Editing a nanobody against a DUF5626 protein from Lactobacillus crispatus

The surface covered by this nanobody was a patch of beta strands and adjoining loops on a DUF5626 domain-containing protein from Lactobacillus crispatus. Nothing was measured in a laboratory: every structure and outcome here was computed.

Target sequence: MKRTLILLTSAIMSVSSITLINEKSYPTEVIATTTWKKGMPKRLIGNWRHRPDTLEIRKNSVYVMPDNGAAVSKTKRIISRRIKRNQYQYKVFWREGGSYTGKITIKHTKKGMYAVFEGTSYKKMRN

Starting nanobody sequence: DVQLVESGGGLVQPGGSLRLSCAYSGSFYRLLAMDWYRQAPGKERELVAGIKIGGTNYADSTNYADSVKGRFTISRDSAKNTVYLQMNSLKPEDTAVYYCNAVALGRGALREYWGQGTQVTVSS

The predicted pose of the binder on its target:
């Protein structure tokens, strides 16, 4: 509820706030267009690298895969929404009934595109 | 793996108080969240209160179901590896099995973990 309510509060704020529009970093997205959608956004899908781990994002899963193998989570489904131009929320629902809401931020640098996931920056891999 | 053990449940009269504890242990890269859920007979399990663990430079943040706001308080004692749910002004509608849930970055996955539950019964 509160996790969901936090998300709903963002949506509610977007209705009335007219928006703290920032000429370079705003937009729109904060406001009425931030509805939850099924799966991870296409922009995030792929593999992202921060040695010794690979962040693997797929339509219906998010994994951090160490080079020496990994346990697999029993996720049931994921929903996501864009909350800023380069920032997304995702919500994971597990088969056991729990959920978690996290954020992923995209950063563009001269060394490449990065996804910041739970405090760690992962560089976009080819393919 | 993360292990969770709940305690503190019991029988209490309406208007009374209970404090639930959830002790966590095990290995993980990072603990991300600890939540309390409850499930009454014949009903779906529902989130009651949650705490998102802040990083090194950030405070924890909390959230509550509307039905418990102002009556329940979630807190964390990191030195004891324990999350608490202080339940005040208890009502018969609060009768349920209460479950602790943790979300952590474990070996290669974002994973959830559940305790076994502790019964809370609010009855005259």

Numbering runs sequentially along each chain, not by an antibody scheme. At the start, the nanobody's first two binding loops, CDR1 and CDR2, met target Tyr100, Thr101 and Glu118. CDR3 reached target Val64, Tyr90, Trp94, Gly98 and Tyr100, while the binder's framework residues Tyr37 and Trp114 lay along target Glu96 to Ser99.

The first candidate paired Arg30→Gly in CDR1 with Lys52→Met in CDR2. Taken together, the edits were predicted to disfavor binding strongly. Binder Arg30 had hydrogen-bonded to the backbone of target Glu118, and binder Lys52 to that of target Thr101 while resting against Tyr100. Neither new side chain can donate such a bond, a plausible cause, but no reliable complex emerged and the edits' effects could not be separated.

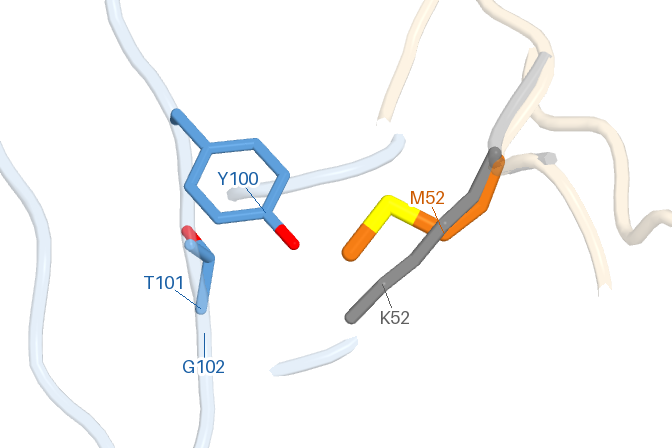
Lys52→Met overlaid on the earlier pose, with the old side chain gray, the new one orange, and target Tyr100, Thr101 and Gly102 blue. Only one of the repeated predictions is pictured each time, with dashes for its possible hydrogen bonds; the description keeps to bonds found in a majority of the models.

When Ala33→Gly in CDR1 and Leu110→Trp in CDR3 were applied, predicted binding weakened sharply. Binder Ala33 had sat against target Tyr100, and binder Leu110 against target Tyr90. The candidate could not be placed with confidence. Losing a methyl group may have left a gap, or the large indole may not have fitted.

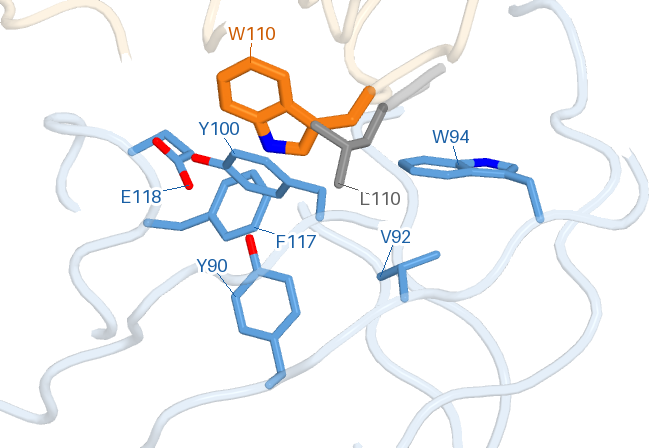
Leu110→Trp overlaid on the earlier pose, among target Tyr90, Trp94, Tyr100 and Phe117.

Asp35→Glu, applied to CDR1, yielded a looser predicted binder. The aspartate had only grazed target Ser99, and the candidate's position on the target was uncertain. Since the charge was unchanged, the extra length may have mattered, but so faint a contact explained little.

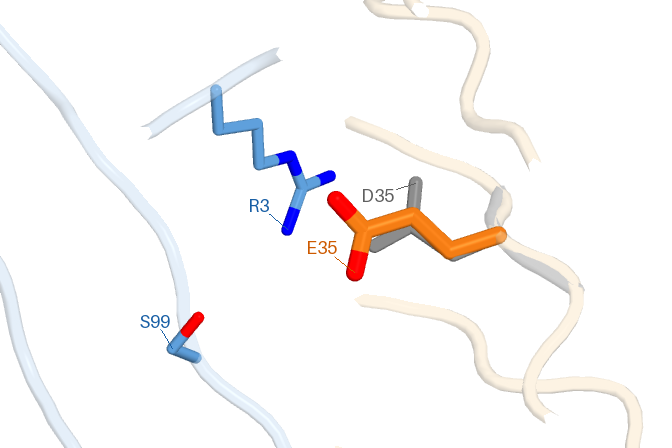
Asp35→Glu overlaid on the earlier pose, with target Arg3 and Ser99.

Carrying Val103→Met and Ala109→Asn in CDR3, the modelled complex appeared far less stable than the starting one and had no dependable arrangement. Binder Val103 had nestled against target Trp94 and Tyr100, while binder Ala109 had brushed target Tyr63, Val64, Ala71 and Ser73. Either larger replacement could have crowded the loop. The starting design remained the best design so far.

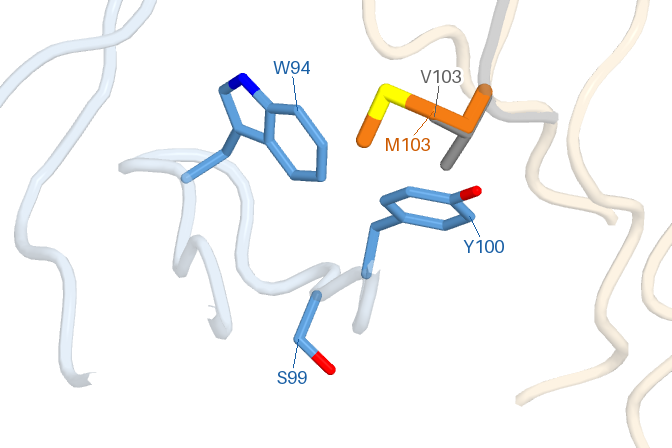
Val103→Met overlaid on the earlier pose, with target Trp94, Ser99 and Tyr100.

When it came to Ala109→Gly, predicted binding got better, and the edit was kept. Glycine retained only a light touch on target Val64, and binder Trp114 lost its packing against target Gly98, so the contacts did not explain the gain. Glycine's backbone freedom may have helped this version of CDR3 settle.

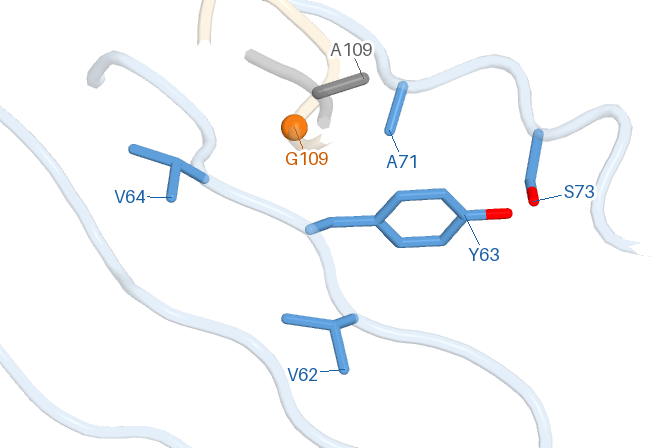
Ala109→Gly, with target Tyr63, Val64, Ala71 and Ser73.

Comparing Gly55→Leu in CDR2 plus Gly106→Asn in CDR3 with the best design so far, the predicted advantage went to the candidate, and both edits were carried forward. Neither glycine had made steady contact. Binder Leu55 now just reached target Gly119, binder Asn106 still had no steady partner, and the nanobody shifted on the target. That repositioning may have helped, but neither edit could be credited alone.

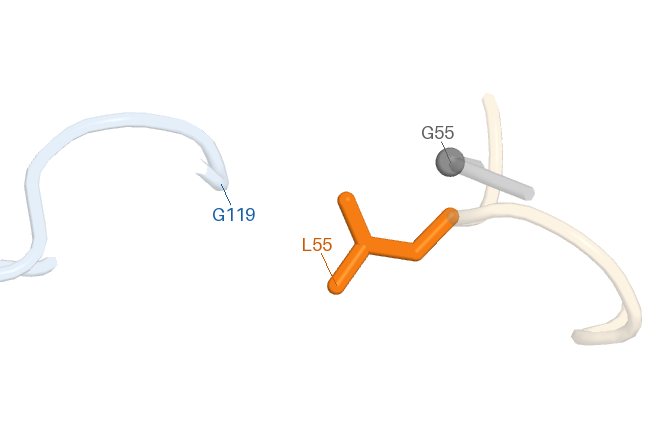
Gly55→Leu, with target Gly119.

Taken on its own, Leu32→Gly in CDR1 was predicted to disfavor binding heavily, and it was dropped. The leucine had lain against target Tyr100 and Glu118, and without it no trustworthy complex was found. Removing the side chain probably stripped hydrophobic cover from the tyrosine ring.

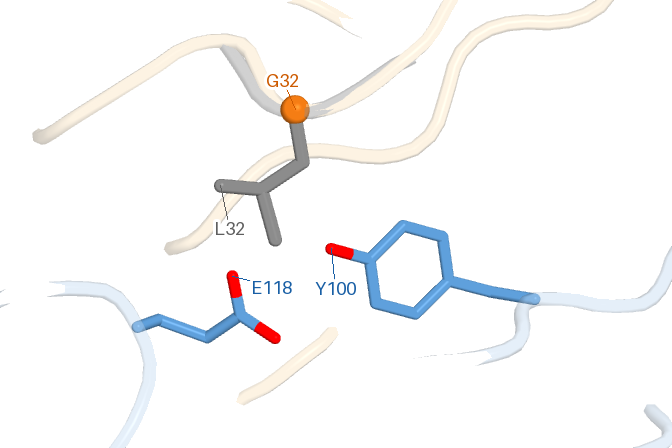
Leu32→Gly overlaid on the earlier pose, with target Tyr100 and Glu118.

When Tyr29→His in CDR1 and Leu105→Phe in CDR3 were applied, binding was expected to weaken greatly, and neither was kept. Binder position 29 had no steady contact before or after. The phenylalanine pressed against target Val64 and Phe117, which the leucine had only skimmed, but binder Leu110 lost its packing against target Trp94. The ring may have gained contact at a neighbor's expense, although an effect of the histidine could not be excluded.

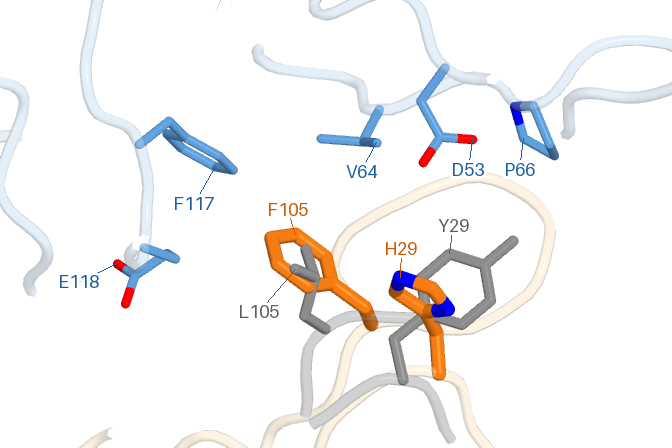
Leu105→Phe and Tyr29→His, with target Val64, Pro66, Phe117 and Glu118.

Gly109→Ala, applied to this binder, yielded a predicted affinity about equal to that of the best design so far, so glycine stayed. The light contact moved from target Val64 to Tyr63, the nanobody shifted, and binder Leu110 no longer packed against target Phe117. Reversing a once helpful edit cost little, which suggested that glycine's advantage depended on the surrounding sequence.

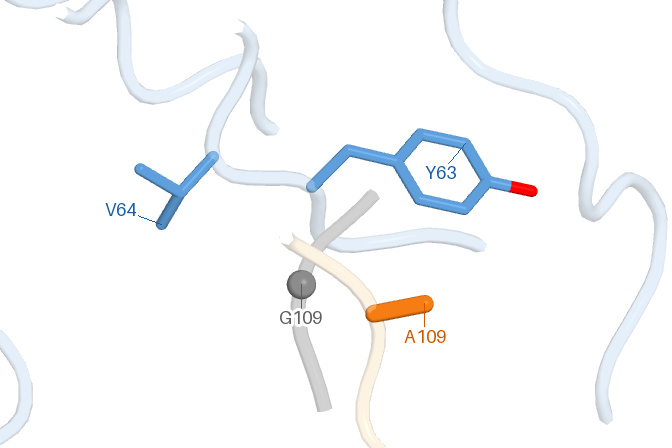
Gly109→Ala, with target Tyr63 and Val64.

Carrying Gly109→Tyr, the computed complex appeared less stable than that of the best design so far. The tyrosine merely brushed target Val64 and Val72. The nanobody moved, and its Arg107 gained a salt bridge to target Asp53, but its Leu110 lost packing against target Tyr90, Tyr100 and Phe117. The new charge pair apparently could not repay that loss.

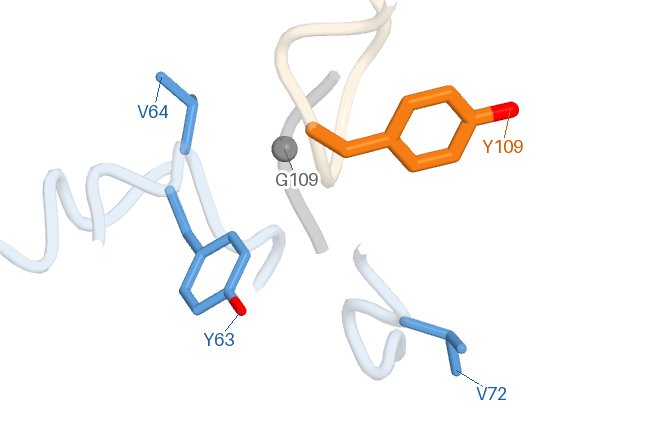
Gly109→Tyr, with target Tyr63, Val64 and Val72.

As for Leu32→Phe, predicted binding got much worse. The leucine's fit against target Tyr100 and Glu118 gave way to an uncertain placement of the whole nanobody. With both glycine and a larger hydrophobic ring faring badly, this site seemed to need a particular size and shape.

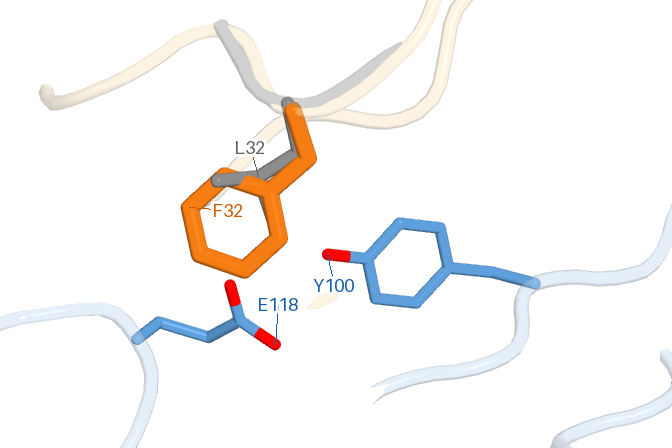
Leu32→Phe overlaid on the earlier pose, with target Tyr100 and Glu118.

With Leu32→Pro and Gly109→His set against the best design so far, the candidate was at a large predicted disadvantage. No reliable arrangement replaced the leucine's packing against target Tyr100 and Glu118 or the glycine's touch on target Val64. Proline could have distorted CDR1, and histidine could have displaced CDR3 as tyrosine seemed to, so the cause stayed open.

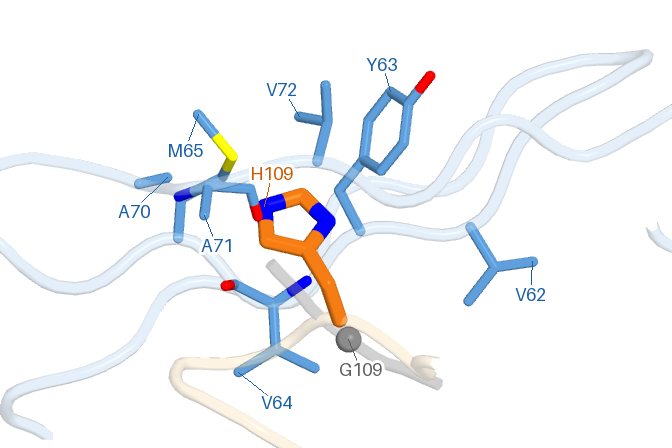
Gly109→His overlaid on the earlier pose, with target Tyr63, Val64, Ala71 and Val72.

On its own, Gly108→Asn in CDR3 was predicted to disfavor binding. The glycine's backbone had hydrogen-bonded to that of target Val64, whereas asparagine only grazed target Val64, Ala71 and Val72. The nanobody shifted, and its Leu110 lost packing against target Tyr90, Tyr100 and Phe117. Such close backbone pairing probably benefited from the absence of a side chain.

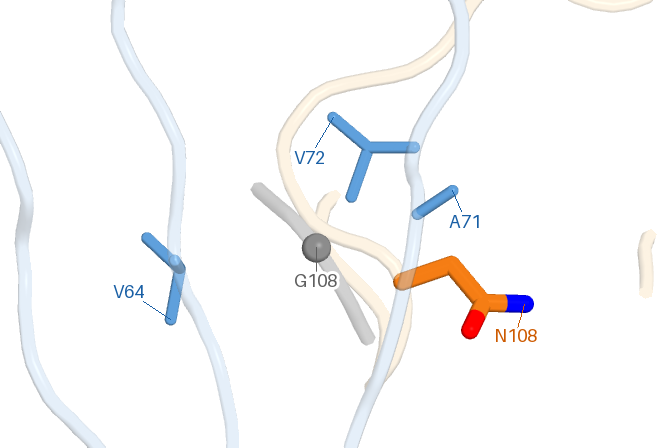
Gly108→Asn, with the old binder overlaid on the new pose beside target Val64, Ala71 and Val72.

When Leu110→Tyr was applied, the hold on the target was expected to weaken severely. In the best design so far, this leucine sat among target Tyr90, Trp94, Tyr100 and Phe117, but the candidate had no convincing placement. That aromatic cluster likely suited a compact aliphatic group better than a long ring with a polar tip, consistent with the earlier tryptophan candidate.

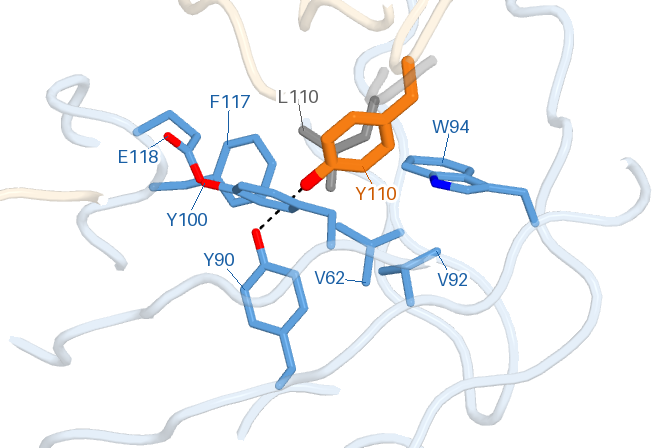
Leu110→Tyr, among target Tyr90, Trp94, Tyr100 and Phe117.

Glu112→Pro, applied to CDR3, yielded a much tighter predicted binder and was kept. The glutamate had rested on target Trp94 and hydrogen-bonded to the backbone of Gly98, but it also held a negative charge near target Glu96. Proline packed against target Ser73, Trp94 and Glu96. Binder Arg107 and Arg111 gained hydrogen bonds to target Asn68 and Ser73, respectively, and binder Trp114 traded packing against target Glu96 for a hydrogen bond to its backbone. Relief of repulsion and a stiffer loop may both have contributed.

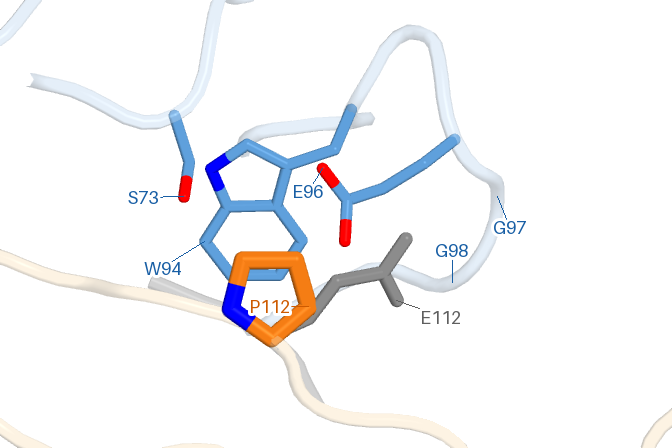
Glu112→Pro, with target Ser73, Trp94, Glu96 and Gly98.

That candidate was the best overall. It carried Gly55→Leu, Gly106→Asn, Ala109→Gly and Glu112→Pro, had a confidently modelled interface, and was predicted to bind far better than the starting design.

Final nanobody sequence: DVQLVESGGGLVQPGGSLRLSCAYSGSFYRLLAMDWYRQAPGKERELVAGIKIGLTNYADSTNYADSVKGRFTISRDSAKNTVYLQMNSLKPEDTAVYYCNAVALNRGGLRPYWGQGTQVTVSS

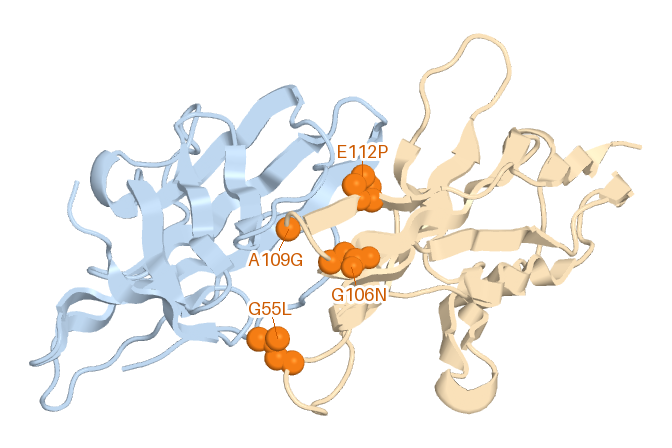
The whole final complex, with the target pale blue, the binder pale orange and the side chains that differ from the start as orange spheres.

On this target, the predictions favored modestly sized aliphatic side chains against the aromatic surface: binder Leu32 on target Tyr100, and binder Leu110 among target Tyr90, Trp94, Tyr100 and Phe117. Binder Ala33 and Val103 shared that surface, while binder Arg30 formed a salt bridge with target Glu118 and binder Lys52 bonded to the backbone of target Thr101, though these positions were only edited in pairs.

In CDR3, the predictions favored glycine at 108 for backbone pairing with target Val64, glycine or alanine at 109, and proline at 112, with the arginines at 107 and 111 reaching polar groups on a target loop. They argued against aromatic replacements at binder positions 32, 109 and 110, against removing the side chain at 32 or lengthening the one at 35, and probably against a negative charge beside target Glu96.